# Fitting a minibinder to a CoA pyrophosphatase

How can a small helical protein cover a surface where oily side chains lie among glycines, prolines and charged groups? This site on a CoA pyrophosphatase from Flaviflexus poses that problem: burying hydrocarbon is favorable, but polar atoms that lose their water need new partners.

The target, possibly one domain of the enzyme: MSRFHDLVDRFGDLPIPLSRGARGGRASAVLMALTDEDDTRIVLTRRALTLRFHPGQVAFPGGSLDPGETVVEAALREAHEEVGIEPAKVRVLGELPDMSLAASESLITPILGIIGIDERPRVVDEGEVDSVFLPKLTTLADPEIRYTATIPGSPYEGPAFHLEEAFVWGFTAHLLDGLLKVGGWEQTWNQSKVIEVPGDYRRERSG

The 66-residue starting binder: MEDVEELLRRFGVPPENRERFRRAFERFYRQYSDFLDELRREDRHLYYLVVFLLFMAHGGYEFFFQ

The two are predicted to dock like this:
Amino acid sequence: MSRFHDLVDRFGDLPIPLSRGARGGRASAVLMALTDEDDTRIVLTRRALTLRFHPGQVAFPGGSLDPGETVVEAALREAHEEVGIEPAKVRVLGELPDMSLAASESLITPILGIIGIDERPRVVDEGEVDSVFLPKLTTLADPEIRYTATIPGSPYEGPAFHLEEAFVWGFTAHLLDGLLKVGGWEQTWNQSKVIEVPGDYRRERSG
Amino acid sequence: MEDVEELLRRFGVPPENRERFRRAFERFYRQYSDFLDELRREDRHLYYLVVFLLFMAHGGYEFFFQ
């Protein structure tokens, strides 16, 4: 991403049209924020351990739409509230299509955006976010940390990333897998290399 | 437009849709050729992301659903 600002300035606004509307029910959006640097990083959070749903799991910043919001507005607002990314400093590329949601989260719209290397995402809302980390896409692409995740007693299989600081699986891993493929970071990895999702990363809570 | 085969592989286009994809993508690419050619030269990763998003916005996502 080393020359994004120069390219955008030369070509003006990117000619990517507005997205599709929500599919009914409550809608959510997440921000997939990439850093504008040669060795591009992506912003991830670990959800607060006190949350009712998916406590301690890795996620992109995001949440439910407020009434009257677009998916872009919601993704930017939630990222600001959770990790301090300034909405005006995000260069939005567009939204990923619904096929990226085949993993059961059909009401979540992923928004792809670029942030400058001088942005400093951090925990802002301690009630929502336990920690923030920015892995390199080249680290995420490393075959040595790539696995097919399984859950005991379930037919579930999906991509997983076993990082030093976190275990990423489920919806978030599906989006990362797609991003690596379409963006040209993907390396060949052993999809028969299986790992069980660690208990700390698949908890469900009530309250 | 020498990278269509790379895009078919990278984007995961199902085999039965690949010929339709090639024709649609060539029409799409011609509309933005100056911009896309420059972007490809300057930043390959950004090129793939922008090409994917822009093509999907022009109806390209239909080639991925069975």

All structures and binding effects here are computed, and only experiments could confirm them. Each candidate is made from the template, the best design so far, and compared with it. Residues belong to the binder unless assigned to the target.

## Helix 3 and the surface around target Gly183

Glu38 forms a salt bridge with target Arg10, Leu49 nestles among target Leu112, Leu179, Val182 and Trp185, and Tyr61 has no steady partner. Can a candidate with Glu38Asp, Leu49His and Tyr61Gln out-bind the template?

No, it is predicted to fall far short, and cannot be placed reliably on the target. Polar histidine in an oily pocket is a plausible cause, though the substitutions are not separated.

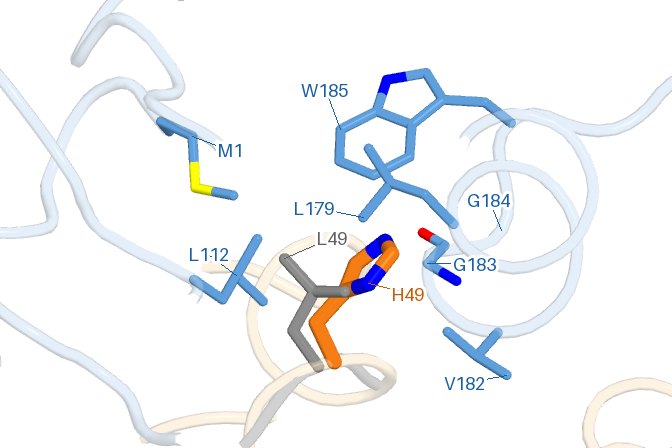
Leu49His overlaid on the template's pose near target Leu179 and Trp185, with the old side chain gray, the new orange and target residues blue. Only one of the repeated predictions is pictured each time, with dashes for its possible hydrogen bonds; the description keeps to bonds found in a majority of the models.

His45 hydrogen-bonds to the backbone of target Gly183 and rests against target Gly184 and Trp185. Might His45Gly be expected to bind more poorly?

Yes, much poorer binding is expected, with no dependable bound arrangement. Glycine removes the side chain and can loosen a helix, and either effect could be responsible.

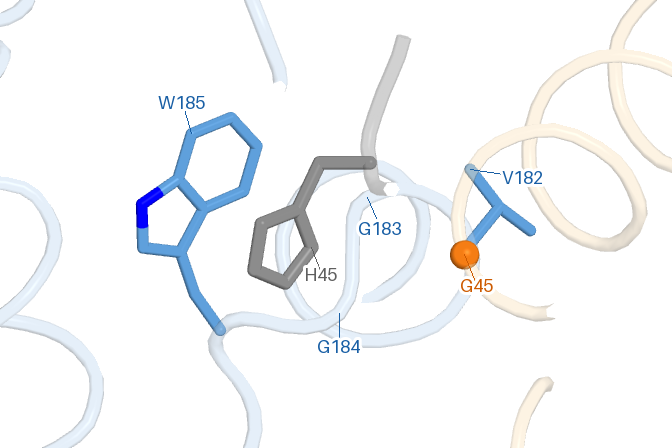
His45Gly beside target Gly183, Gly184 and Trp185.

Phe11 touches target Val182, while His45 and Leu49 both meet target Trp185. Would Phe11Trp, His45Asn and Leu49Tyr hurt the binder's grip?

Yes, they greatly weaken predicted binding and leave the placement uncertain. The larger rings may crowd the site, and asparagine may replace histidine poorly.

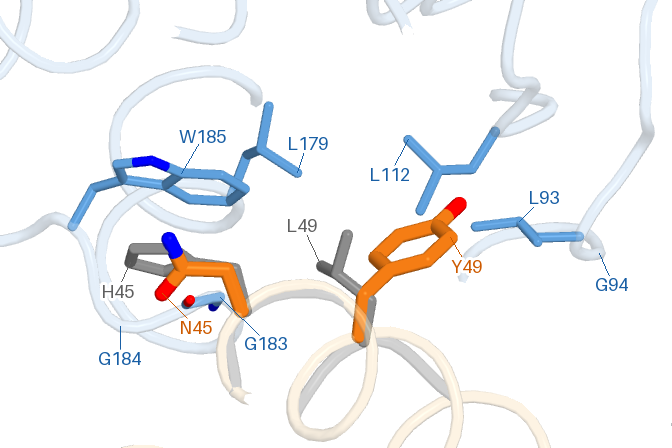
Leu49Tyr and His45Asn overlaid on the template's pose near target Leu112, Gly183 and Trp185.

Leu39 touches target Leu7, Tyr48 covers target Gly183 and Gly184, and Leu53 meets target Leu93. How do Leu39Gln, Tyr48Phe and Leu53Val look for binding?

Poor; modelled binding deteriorates. The complex is too uncertain to show why, although glutamine and valine both offer less hydrophobic surface than leucine.

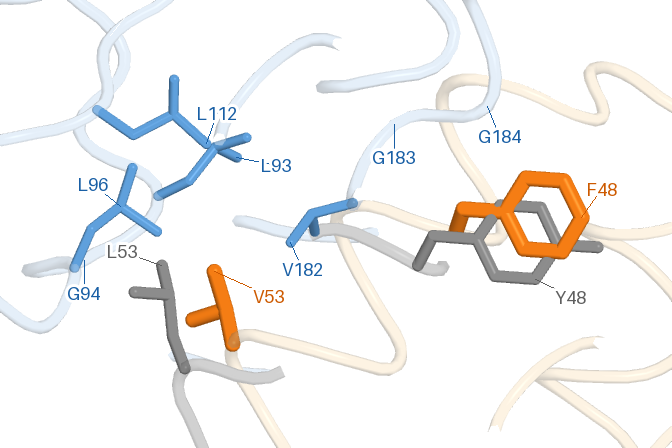
Leu53Val and Tyr48Phe with target Leu93, Gly183 and Gly184.

## The end of helix 3 and the loop around target Pro17

Ala57 sits against target Pro17. Does Ala57Arg compromise binding?

It doesn't; it strengthens predicted binding, and this candidate becomes the template. Arg57 lies against target Ile16 and the binder shifts, bringing Leu53 to target Gly94 and Phe65 to target Pro97, while Phe64 leaves target Met99. The longer reach probably helps seat the helix along the loop.

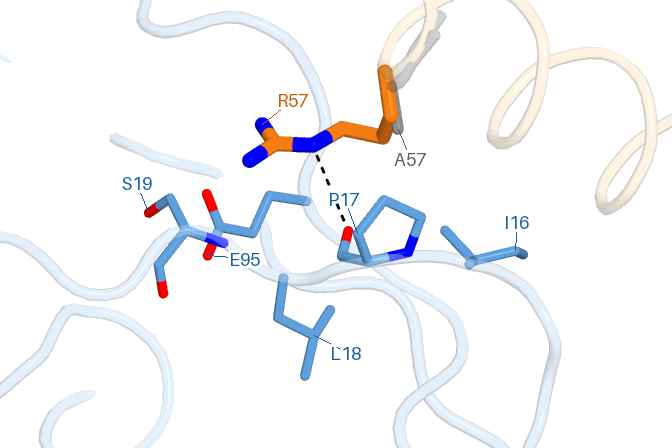
Ala57Arg near target Ile16, Pro17 and Glu95.

Arg44 grazes target Gly184, Arg57 meets target Ile16, and Tyr61 now touches target Pro97. What is the expected effect of Arg44Glu, Arg57Ala and Tyr61Phe?

They are expected to diminish binding. Ala57 returns to target Pro17, and neither Glu44 nor Phe61 holds a contact. Undoing the helpful arginine likely explains part of the loss.

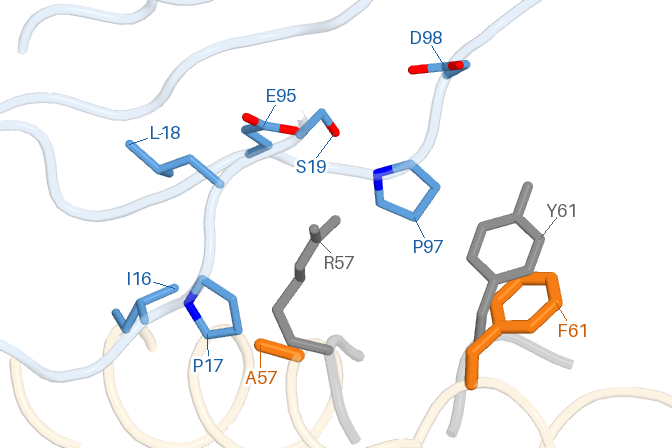
Arg57Ala and Tyr61Phe near target Ile16, Pro17 and Pro97.

Glu2 has no lasting target contact, Leu46 touches target Phe4, and Leu54 brushes target Ile16. Can Glu2Ala, Leu46Ile and Leu54Tyr together out-bind the template?

Yes, they are predicted to, and all three are carried forward. Ile46 keeps target Phe4, Tyr54 and Phe28 reach target Pro15, and Asp34 meets target Phe11. Aromatic rings stack well on proline, which may help, but no substitution can be credited alone.

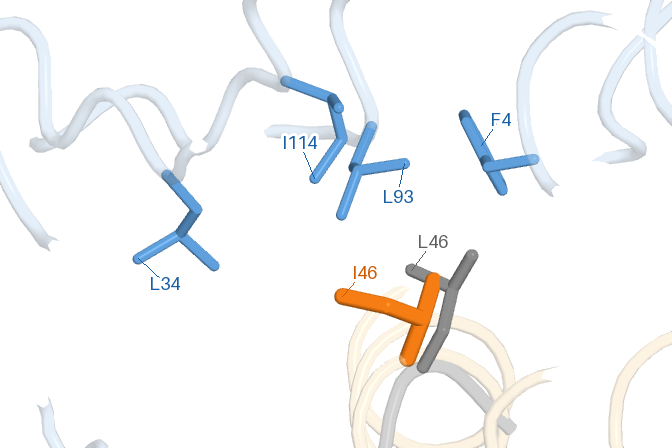
Leu46Ile among target Phe4, Leu34, Leu93 and Ile114.

## Target Pro15 and the central pocket

Phe28 and Tyr54 contact target Pro15, and Tyr48 lies on target Gly183. Might a candidate with Phe28Leu, Tyr48Lys and Tyr54Asn bind more poorly?

Yes, far poorer binding is expected, and no trustworthy complex emerges. Losing these rings presumably removes broad surfaces suited to covering proline and glycine.

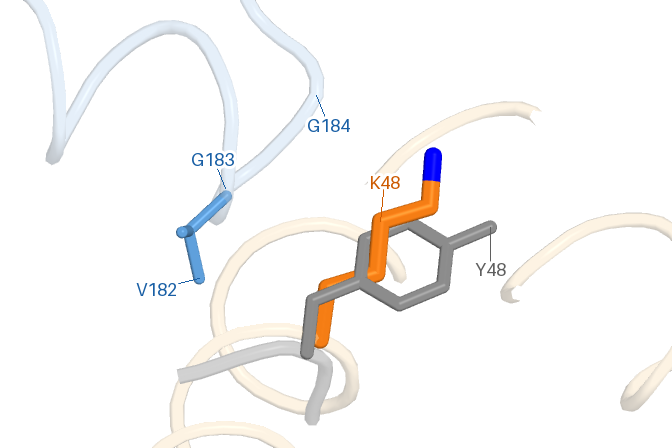
Tyr48Lys beside target Val182, Gly183 and Gly184.

Tyr32 shares target Pro15 with Tyr54, while Ile46 touches target Phe4. Would Tyr32Phe, Ile46Val and Tyr54Arg hurt the grip?

Yes, computed binding weakens sharply. Phe32 and Val46 keep those partners and Arg54 reaches target Phe11 and Leu14, but Arg57 loses the hydrogen bonds it makes in this template to target Pro17 and Ser19. Disturbing the fit to that loop may be the cost.

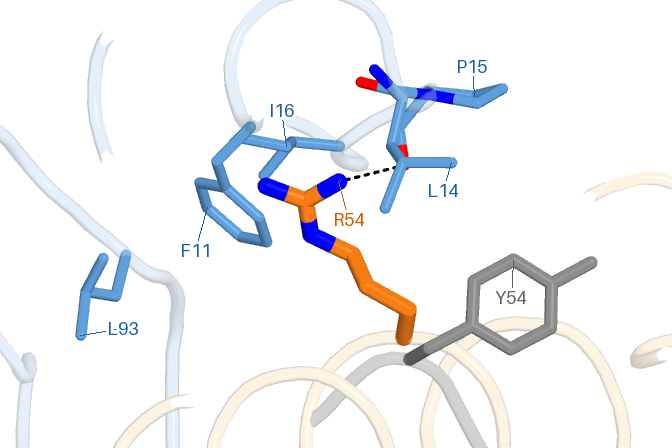
Tyr54Arg near target Phe11, Leu14 and Pro15.

Tyr32 touches target Pro15, Asp34 meets target Phe11, and Leu49 sits among target Leu179, Val182 and Trp185. How do Tyr32Trp, Asp34Ser and Leu49Phe look for binding?

Very poor in the prediction, even though Phe49 adds target Leu34, Leu93 and Leu112, and Trp32 adds target Leu14. Asp43 approaches the like-charged target Asp36, and Arg57 loses a salt bridge to target Glu95. The extra bulk may gain local contact at the expense of overall fit.

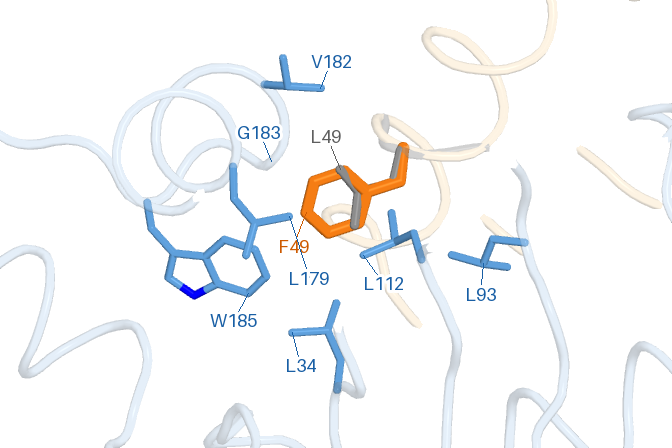
Leu49Phe among target Leu34, Leu93, Leu112 and Trp185.

## The polar edge at target Ser19 and Glu95

Glu38 pairs with target Arg10, and Ile46 touches target Phe4. Arg57 hydrogen-bonds to the target's Pro17 backbone and Ser19, and pairs with its Glu95. Do Glu38Asp, Ile46Phe and Arg57Ile compromise binding?

Yes, modelled binding is severely compromised. Phe46 gains target Leu34 and Ile114, but the shorter Asp38 only skims target Arg10, and Ile57 lies along target Leu18 to Arg20 without arginine's polar bonds. The added hydrophobic contact apparently cannot compensate.

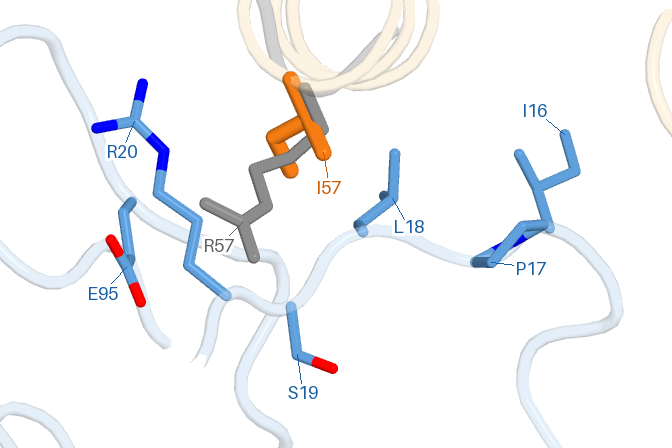
Arg57Ile near target Leu18, Ser19, Arg20 and Glu95.

Phe35 spans target Leu7, Phe11, Leu14 and Pro15, Tyr54 shares that proline, and Arg57 bonds to the polar edge. What should Phe35Tyr, Tyr54Gln and Arg57Met do to binding?

They are expected to diminish it greatly. Tyr35 keeps only target Leu7 and Phe11, Gln54 has no stable partner, and Met57 touches target Ile16. The hold on the loop seems to loosen at several points.

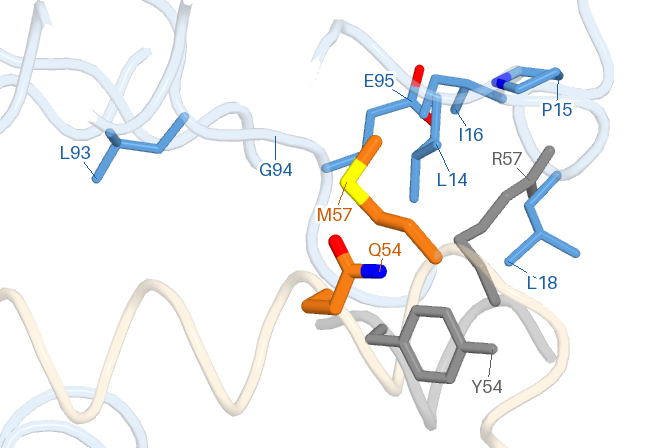
Arg57Met and Tyr54Gln near target Pro15, Ile16 and Glu95.

Asp34 touches target Phe11, His45 bonds to target Gly183, and Arg57 links target Pro17, Ser19 and Glu95. Can a candidate with Asp34Ser, His45Asn and Arg57Lys out-bind the template?

No, its computed binding falls far short. Ser34 and Asn45 keep those partners, and Asn45 adds a hydrogen bond to target Trp185. Lys57 still bonds to target Ser19 but lacks the backbone bond and salt bridge. Arginine's forked head may matter beyond its charge, though the other substitutions could contribute.

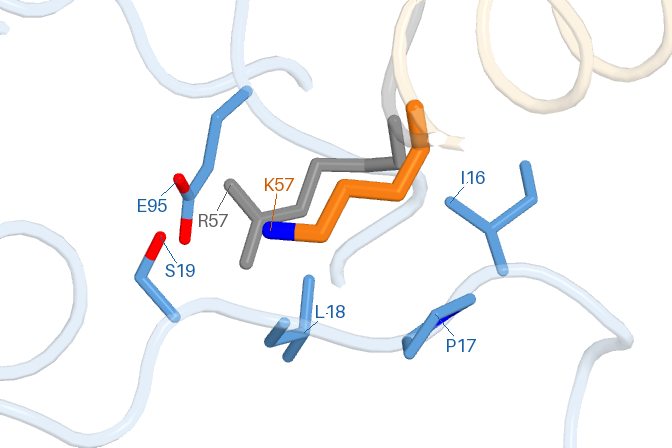
Arg57Lys beside target Pro17, Ser19 and Glu95.

## Helix 1 and the flanks of helix 3

Leu8 has no steady target partner, Arg10 bonds to the backbone of target Lys181, and Phe52 touches target Leu96 and Val182. Might Leu8Ile, Arg10Gln and Phe52Tyr make for poorer binding?

No; better binding is predicted, and all three enter the template. Gln10 bonds to the backbones of both target Lys181 and Val182, Tyr52 keeps its ring's partners, and Leu49 gains target Leu93, although Tyr54 eases off target Pro15. A neutral amide plausibly suits this target helix end, but its effect is not isolated.

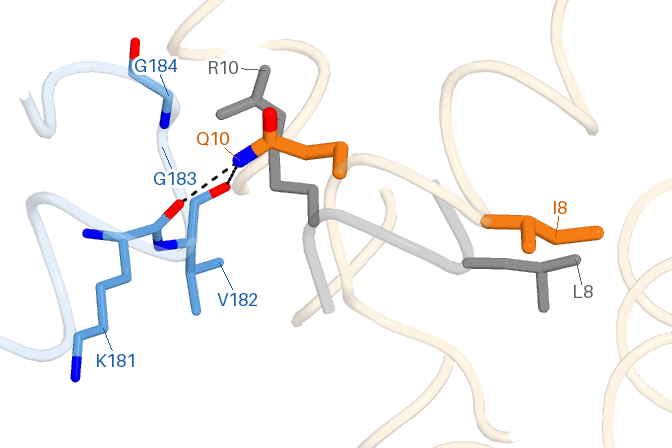
Arg10Gln and Leu8Ile with target Lys181 and Val182.

Ala2 and Tyr61 lack persistent contacts, and Tyr54 now only brushes target Pro15 and Ile16. Would Ala2Val, Tyr54Arg and Tyr61Pro hurt the grip?

Yes, predicted binding is much weaker. Arg54 bonds to the backbone of target Pro15, but Gln10 loses its bond to target Lys181, and Arg57 its bond to target Pro17. Proline may distort helix 4, and arginine may suit these oily surroundings poorly.

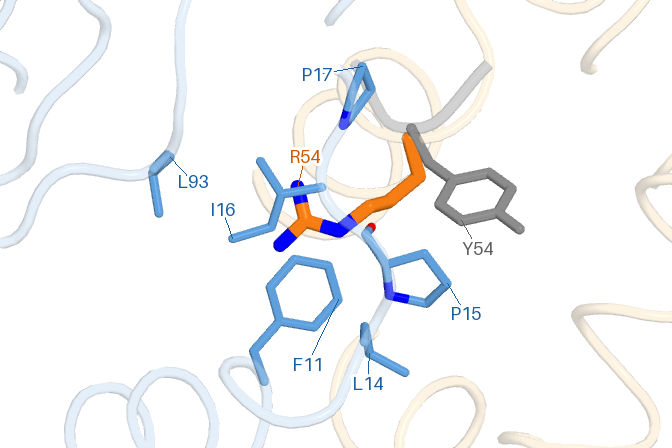
Tyr54Arg near target Pro15, Ile16 and Pro17.

Ala2 has no steady partner, Gln10 bonds to target Lys181 and Val182, and Tyr54 skims target Pro15 and Ile16. How do Ala2Val, Gln10Leu and Tyr54Arg look for binding?

Poor; computed binding deteriorates greatly. Leu10 touches target Gly184, but its side chain cannot hydrogen-bond. Arg54 bonds to the backbone of target Leu93 while lying against target Leu14 and Ile16. Every candidate carrying Arg54 fares badly, suggesting a cost for burying its charge, though it never appears alone.

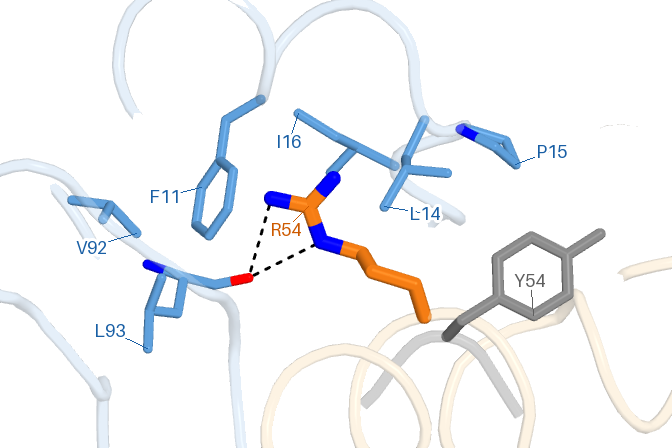
Tyr54Arg among target Leu14, Ile16 and Leu93.

## The whole interface

The best design carries Glu2Ala, Leu8Ile, Arg10Gln, Leu46Ile, Phe52Tyr, Leu54Tyr and Ala57Arg. It is predicted to bind far better than the starting binder, with a confidently modelled interface.

Its sequence: MADVEELIRQFGVPPENRERFRRAFERFYRQYSDFLDELRREDRHIYYLVVYLYFMRHGGYEFFFQ

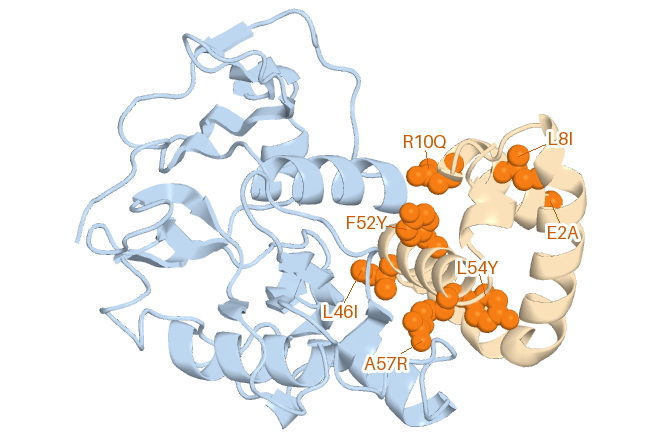
The final complex, with the target pale blue, the binder pale orange and substituted side chains as orange spheres.

The predictions favor an aliphatic center on helix 3: Ile46 against target Phe4, Leu49 beside target Leu179 and Trp185, and Leu53 over target Leu93 and Leu112. Around it they favor rings, with Phe28, Tyr32 and Phe35 at target Pro15, Tyr54 nearby, Tyr48 over target Gly183 and Gly184, and Tyr52 at target Leu96.

At the edges, they favor polar side chains that reach the target's backbone: Gln10 to its Lys181 and Val182, His45 to its Gly183, and Arg57 to its Pro17. Glu38 adds a salt bridge to target Arg10. Only positions 45 and 57 are tested alone, so the other preferences are less certain.

The predictions argue against removing His45, replacing Arg57, stripping the surrounding rings, putting polar or bulkier residues at 49, or placing arginine at 54. Extra contacts seem a poor trade when they cost the bonds at the edges.